Nanobody edits against a Rhodanobacter MarR family regulator

This site mixes charged side chains, hydrophobic patches and backbone groups where helices give way to loops. A binder must bury nonpolar surface without stranding polar atoms. The target is a DNA-binding MarR family transcriptional regulator from an unclassified Rhodanobacter, and the binder is a nanobody. All structures and binding effects here are computed, not measured, and may be mistaken.

Target sequence: MSLRDVFSDLVRLETDMWNAIDARLRKEAGVPLGTFSVLLIIDAVTDCYVKDIAEKLPMTVGGASQAVDRIMAKGLCSRKAEATDRRVSIVELTALGKKTIAMGGPVFDDELQRWLGNTDSKRITEFGKTLAKLRASAGGRDPG

Starting nanobody: EVQLVESGGGLVQAGGSLRLSCVASGIRKLSAMLAWYRQPPGNERDWVATILEDVAAYADSVKGRFTVSRDNAKNTLYLQMNSLEPEDTATYYCWDSVREIWGQGTLVTVSS

The predicted pose of the binder on its target:
Amino acid sequence: MSLRDVFSDLVRLETDMWNAIDARLRKEAGVPLGTFSVLLIIDAVTDCYVKDIAEKLPMTVGGASQAVDRIMAKGLCSRKAEATDRRVSIVELTALGKKTIAMGGPVFDDELQRWLGNTDSKRITEFGKTLAKLRASAGGRDPG
Amino acid sequence: EVQLVESGGGLVQAGGSLRLSCVASGIRKLSAMLAWYRQPPGNERDWVATILEDVAAYADSVKGRFTVSRDNAKNTLYLQMNSLEPEDTATYYCWDSVREIWGQGTLVTVSS
Repeated sequence: MSLRDVFSDLVRLETDMWNAIDARLRKEAGVPLGTFSVLLIIDAVTDCYVKDIAEKLPMTVGGASQAVDRIMAKGLCSRKAEATDRRVSIVELTALGKKTIAMGGPVFDDELQRWLGNTDSKRITEFGKTLAKLRASAGGRDPG
Repeated sequence: EVQLVESGGGLVQAGGSLRLSCVASGIRKLSAMLAWYRQPPGNERDWVATILEDVAAYADSVKGRFTVSRDNAKNTLYLQMNSLEPEDTATYYCWDSVREIWGQGTLVTVSS
């Protein structure tokens, strides 16, 4: 198996998984996977700034800010001024945003189980370790 | 073919009330997430309210005056608008977030 084959298979797997999860989240929770991913970060990070979203999803701060604005326009999150610097905002979930996670989380997990759960758990664990090593080796590189 | 058809718009005096309906045809079940948007004359489309099953969220400009609700048996989304103000004048659209389709809109005009 060539390195080009490895790259092609990785791209196809990610794309197919993304599309399947995205389709189910839209149907079951009313949001695309891109939106759902942002909601999960807002939920997980105490005092979530737009910068935190940009760091956890490979996007610019400007791109993250635009994503937050679109999510606010659906009523799923809100901004509040940071207490010590009003030019910086903290992003938090609304009740609707929390409900979206509650409905979408099981759907997301179920899709992951369908894609990854039929493979031997030892093999999935080794795959995850390999991905982590590859990402660590690339750490700090400018993808530009 | 799935269609969303809004109705209930019209001319109303400031302080009045209207109830908008959005009937979904060509489906067995309403989508889980539905929303109302509005487009004031000469302006962009603004979010009004979203409902996901039994949980709703509202734009600040309409909180306490508007109530979104759904009747799954009738495949209908509602917007109850109370204490209407001239600034509420707009074409109101329903939005199906799952199917990503808009209704045709219904005009609400609030006179002072």

Numbering is sequential along each chain, without an antibody scheme. Residues belong to the binder unless identified as the target's. Each candidate is built from the running best, initially the starting nanobody.

1. Q: True or false: with Thr50Leu and Glu53Tyr in CDR2, the binder is predicted to bind less well than the running best. A: True, far less well. Thr50 hydrogen-bonds to the backbone of target Lys74 and touches target Leu96, while Glu53 lies against target Met103. Leucine's side chain cannot make that bond, but no reliable complex emerges, and neither edit can be singled out.

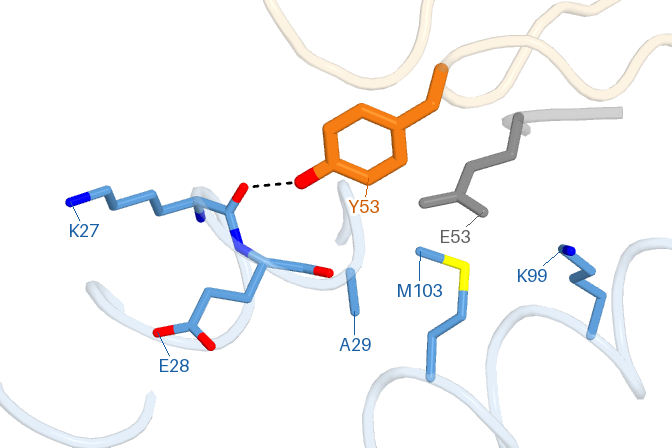
Glu53Tyr near target Lys99 and Met103, with old side chains gray, new ones orange and target residues blue throughout the close-ups. Dashes in these pictures mark polar contacts in a single prediction; the text goes by what most predictions agree on, which may be fewer bonds.

2. Q: Summarise the predicted binding consequence of Thr50Ala, Glu53Tyr and Val55Glu. A: Greatly reduced binding, with no dependable pose. Position 50 again loses its hydroxyl. Val55 rests against target Ala95, Leu96 and Lys99, a largely nonpolar spot that may suit a charge poorly.

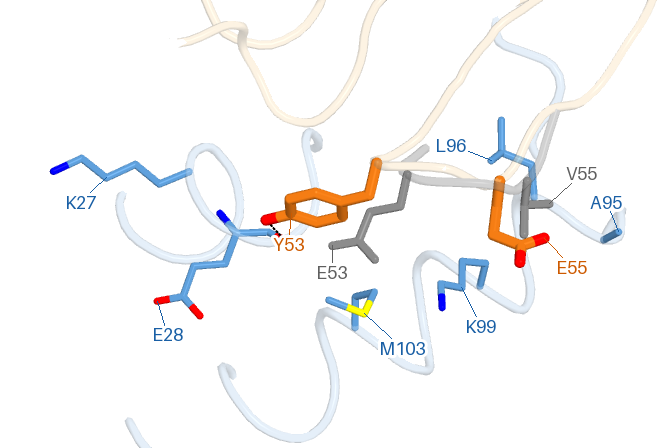
Glu53Tyr and Val55Glu near target Leu96, Lys99 and Met103.

3. Q: What is the expected binding outcome of Val98Tyr in CDR3? A: Probably improved binding. Valine touches target Arg26, whereas tyrosine also reaches target Lys27. The ring plausibly covers more of their long aliphatic stems. This candidate becomes the running best.

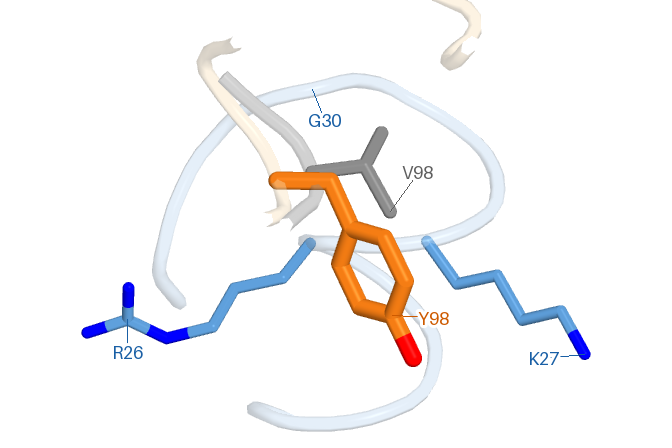
Val98Tyr beside target Arg26 and Lys27.

4. Q: Is Leu52Met with Glu53Gly a predicted upgrade? A: No, a downgrade. Met52 keeps target Lys99 and Met103 but trades target Thr100 for Ala29. In the running best, Glu53 and Asp54 both form salt bridges with target Lys99. Both bridges vanish, as does Ser97's hydrogen bond to the backbone of target Gly30. These polar losses may explain the decline.

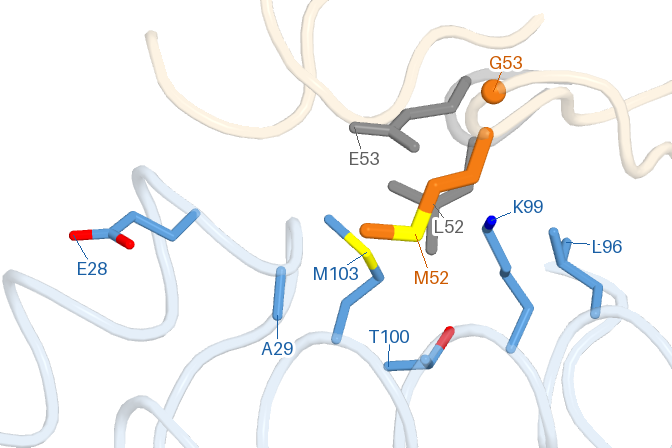
Leu52Met and Glu53Gly near target Ala29, Lys99, Thr100 and Met103.

5. Q: Do Ala32Leu in CDR1 and Ser97Lys strengthen the modelled hold on the target? A: No, predicted binding gets much weaker. Ala32 only grazes target Lys27 and Glu28, and Ser97 bonds to target Gly30. Both replacements are larger, so crowding is possible, but the model finds no convincing placement to inspect.

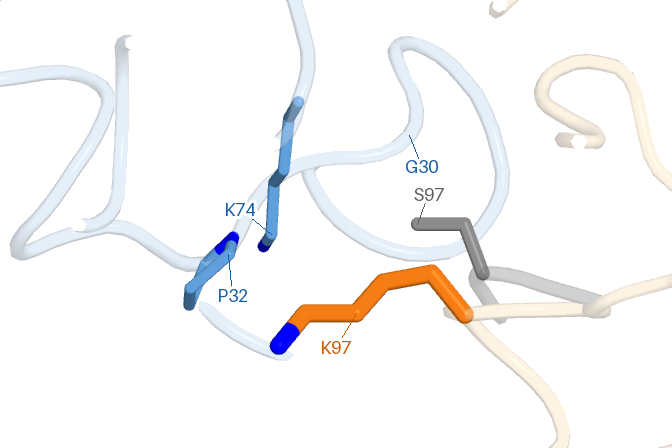
Ser97Lys, laid onto the earlier design's pose, near target Gly30, Pro32 and Lys74.

6. Q: True or false: Met33His in CDR1 lowers predicted binding. A: True, sharply, and the pose becomes uncertain. Met33 lies against the target's loop at Gly30. A rigid, polar ring presumably cannot follow that surface as flexible methionine does.

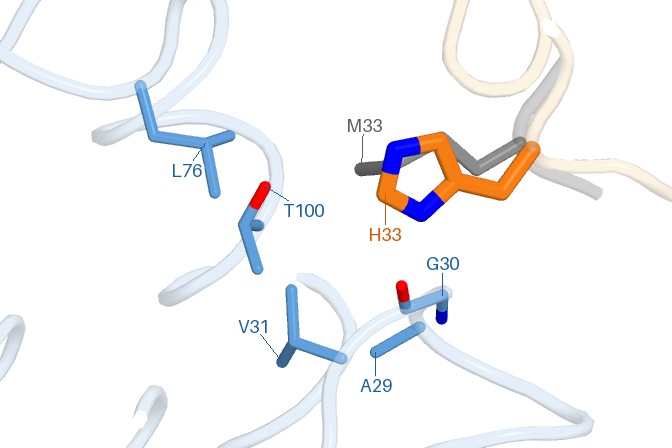
Met33His, laid onto the earlier design's pose, near target Gly30, Val31 and Leu76.

7. Q: Summarise the predicted binding consequence of Ala32Val with Ala57Glu. A: Enhanced binding. Val32 settles against target Ala29, a small nonpolar partner. In CDR2, Ala57 touches target Gly75 and Leu96. Glu57 keeps Leu96, reaches target Thr94 and hydrogen-bonds to the backbone of target Ala95. A carboxylate suits such exposed amides at the start of a helix, though either edit could supply the gain. Both enter the running best.

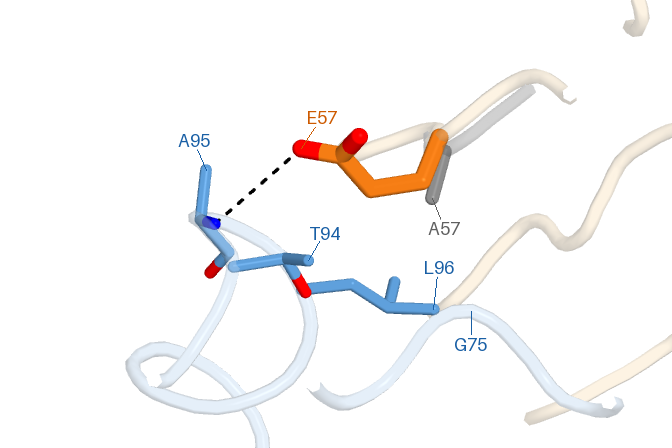
Ala57Glu beside target Gly75, Thr94, Ala95 and Leu96.

8. Q: What is the expected binding outcome of Val32Pro, Ser97Gly and Tyr98Lys? A: Probably little changed. Pro32 spreads across target Lys27 through Gly30, and Met33 gains target Leu76. Gly97 gives up serine's hydrogen bond, while Lys98 retains target Arg26 and Lys27 and adds a backbone hydrogen bond to Arg26. Gains and losses may cancel, and the running best stands.

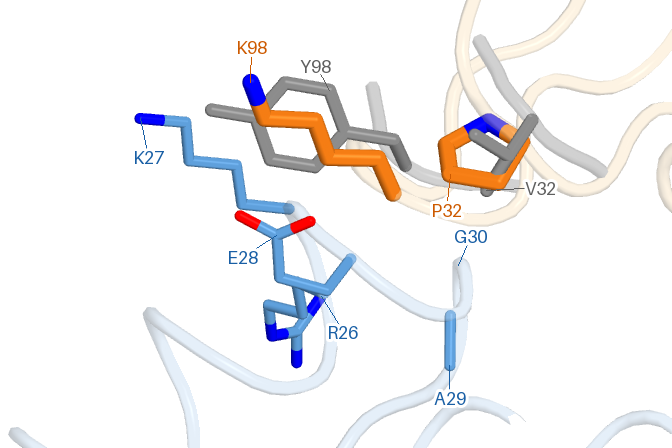
Val32Pro and Tyr98Lys along target Arg26 through Gly30.

9. Q: Is Val32Tyr with Thr50Glu a predicted upgrade? A: No, a large downgrade, without a trustworthy complex. Tyrosine may be too bulky for valine's place against target Ala29. Glutamate also cannot donate threonine's hydrogen bond to target Lys74, so either edit could be responsible.

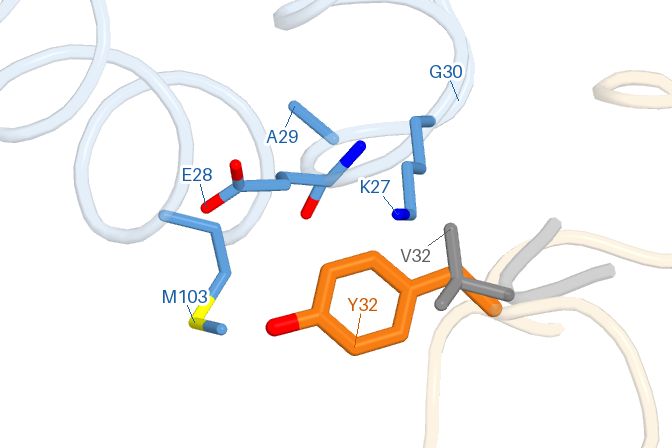
Val32Tyr near target Lys27 through Gly30 and Met103.

10. Q: Do Leu52Tyr and Val55Ser strengthen predicted binding? A: No, it is expected to weaken greatly, and the pose is unresolved. Leu52 fits against target Leu96, Lys99, Thr100 and Met103, with Val55 alongside on the same helix. Enlarging one side chain while making the other small and polar may spoil this hydrophobic fit.

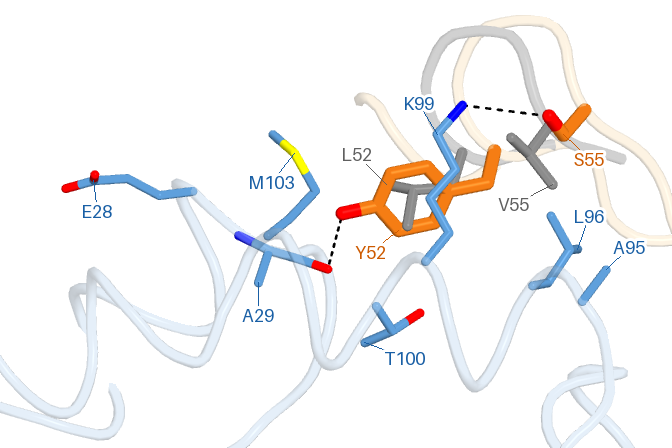
Leu52Tyr and Val55Ser near target Leu96, Lys99, Thr100 and Met103.

11. Q: True or false: with Thr50Ser, Leu52Tyr and Ser97Gly, predicted binding falls below the running best. A: True, far below, with no credible pose. Ser50 retains a hydroxyl for target Lys74, and Gly97 is tolerated in candidate 8. Suspicion falls on Tyr52 crowding the target helix, although no candidate isolates it.

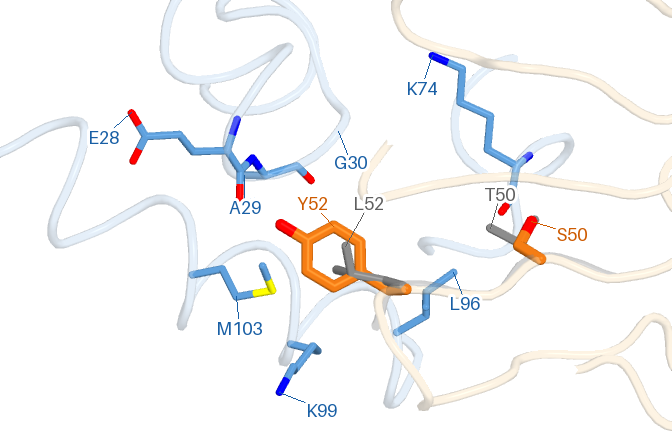
Leu52Tyr and Thr50Ser, laid onto the earlier design's pose, near target Lys74, Leu96 and Met103.

12. Q: Summarise the predicted binding consequence of Met33Ile. A: Greatly reduced binding, and no clear placement. Met33 here contacts target Gly30 and Val31. Isoleucine is hydrophobic too, but shorter and branched. Together with the histidine result, this suggests that methionine's reach and flexibility matter.

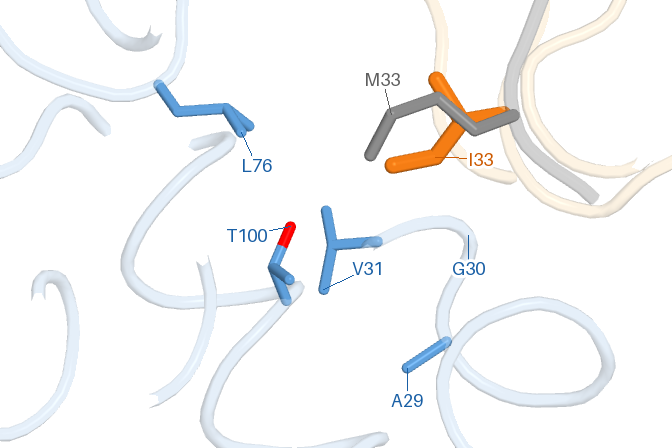
Met33Ile near target Gly30, Val31 and Leu76.

13. Q: What is the expected binding outcome of Thr50Asn, Asp54Thr and Glu57Ser? A: Probably much diminished binding. Asn50 preserves threonine's contacts, but Thr54 loses the salt bridge with target Lys99. Ser57 hydrogen-bonds to the backbone of target Gly75 instead of Ala95. Met33 also loses target Val31, and framework Tyr37 loses its bond to the backbone of target Ala73. Removing two acids near a lysine may contribute.

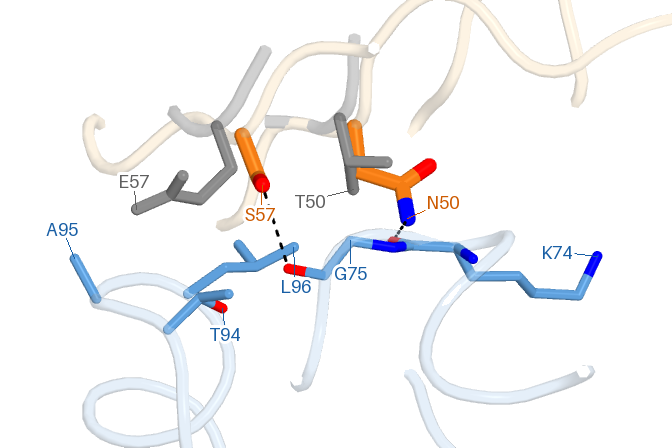
Glu57Ser and Thr50Asn near target Lys74, Gly75, Ala95 and Leu96.

14. Q: Is the combination of Thr50Ser, Ile51Gln and Glu53Leu a predicted upgrade? A: No, a steep downgrade. Ser50 still bonds to target Lys74 but no longer touches target Leu96, which position 51 merely brushes either way. Leu53 keeps target Met103 but cannot form the salt bridge with target Lys99. Glu57's hydrogen bond and Met33's contact with target Val31 also disappear, so the cause may be shared.

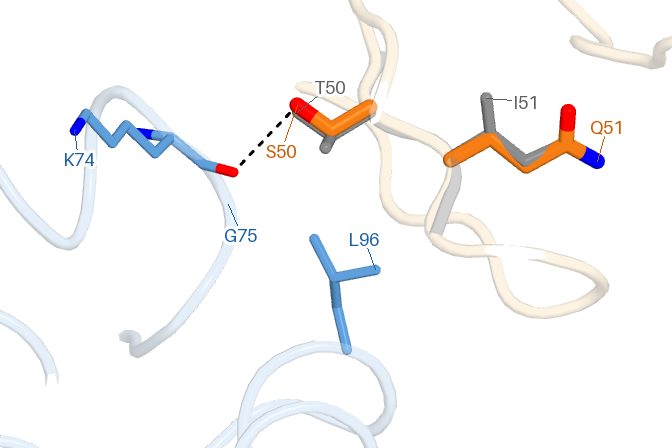
Thr50Ser and Ile51Gln near target Lys74, Gly75 and Leu96.

15. Q: Does Arg28Ala in CDR1 strengthen the modelled hold? A: No, predicted binding stays roughly where it was, and the edit is not kept. Neither side chain consistently contacts the target. Glu57's bond to target Ala95 drops out here too, suggesting that this bond alone is not decisive.

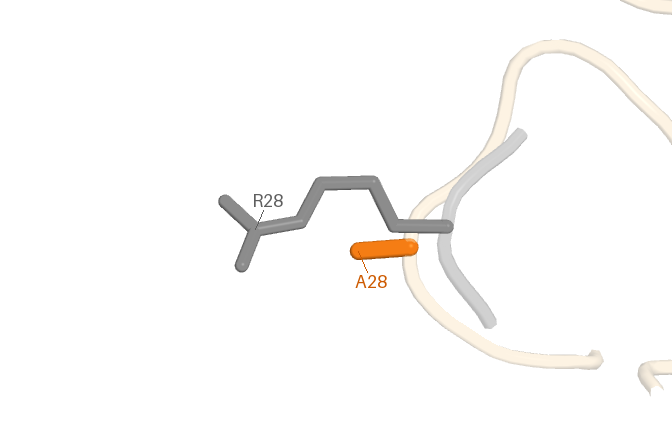
Arg28Ala, with no target residue close enough to be drawn.

16. Q: True or false: Glu57Leu leaves the binder predicted to bind less well. A: True, much less well. Leucine touches target Gly75, Thr94 and Leu96 but cannot bond to target Ala95. Val55 loses Ala95 as well, while Met33 gains target Leu76. This lone edit shows that the predictions prefer glutamate here, perhaps because leucine covers polar backbone without satisfying it.

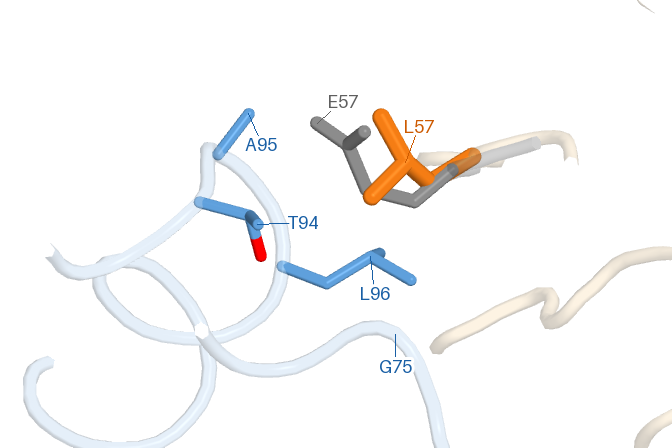
Glu57Leu beside target Gly75, Thr94, Ala95 and Leu96.

17. Q: Summarise the predicted binding consequence of Lys29Ser, Ser97Gly and Tyr98Glu. A: Enhanced binding, and all three edits are kept. Position 29 stays clear of the target, and Gly97 loses the bond to target Gly30. Glu98 retains target Arg26 and Lys27 and adds a backbone hydrogen bond to Arg26. Val32 gains target Met103 and Met33 gains target Leu76, while Val55 loses target Ala95. Lys98 makes the same contacts in candidate 8 without a gain, so charge may help, but the accompanying edits differ.

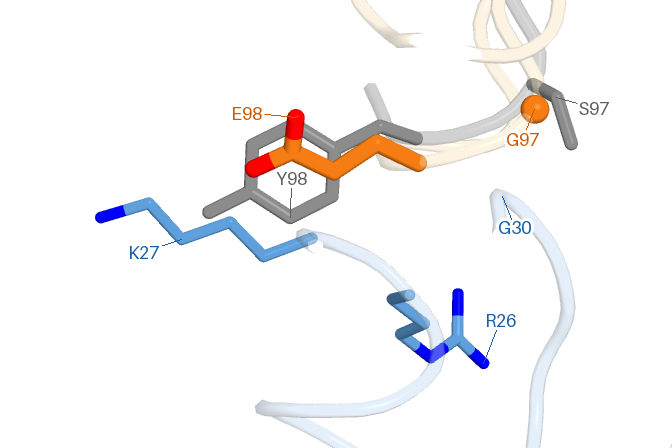
Tyr98Glu and Ser97Gly near target Arg26, Lys27 and Gly30.

Candidate 17 is the overall best, with a confidently modelled interface and predicted binding far better than the start. It carries Lys29Ser, Ala32Val, Ala57Glu, Ser97Gly and Val98Glu.

Final nanobody: EVQLVESGGGLVQAGGSLRLSCVASGIRSLSVMLAWYRQPPGNERDWVATILEDVAEYADSVKGRFTVSRDNAKNTLYLQMNSLEPEDTATYYCWDGEREIWGQGTLVTVSS

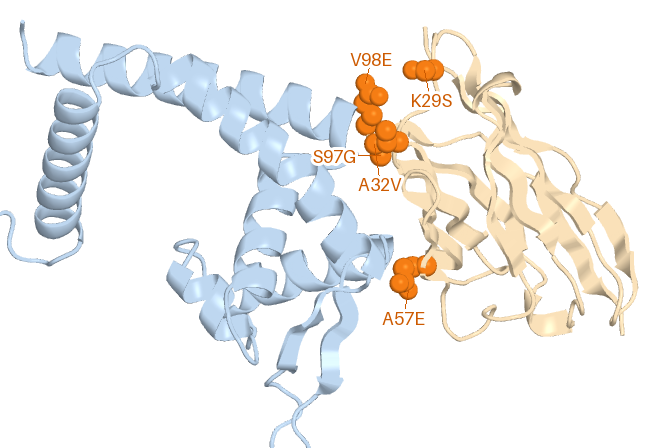
The final complex, with the target pale blue, the binder pale orange and side chains that differ from the start as orange spheres.

The predictions favor a compact hydrophobic center bordered by acids. Leu52 and Val55 cover the target helix around Leu96, flexible Met33 follows the target loops, and Val32 meets target Ala29 and Met103. Thr50 and framework Tyr37 hydrogen-bond to the backbone of target Lys74 and Ala73, with Trp47 and Trp95 packed nearby.

Around that center, they favor Glu53 and Asp54 for target Lys99, Glu100 for target Arg26, and Glu57 at the helix start by target Ala95. Position 98 suits a side chain large enough to reach both target Arg26 and Lys27, while position 97 tolerates glycine.

The clearest things to avoid are histidine or isoleucine at 33 and leucine at 57, each tested alone. The predictions also disfavor replacing Thr50, removing the acids at 53 and 54, polar residues at 55, tyrosine at 52, leucine or tyrosine at 32, and lysine at 97, though that evidence comes only from combined edits.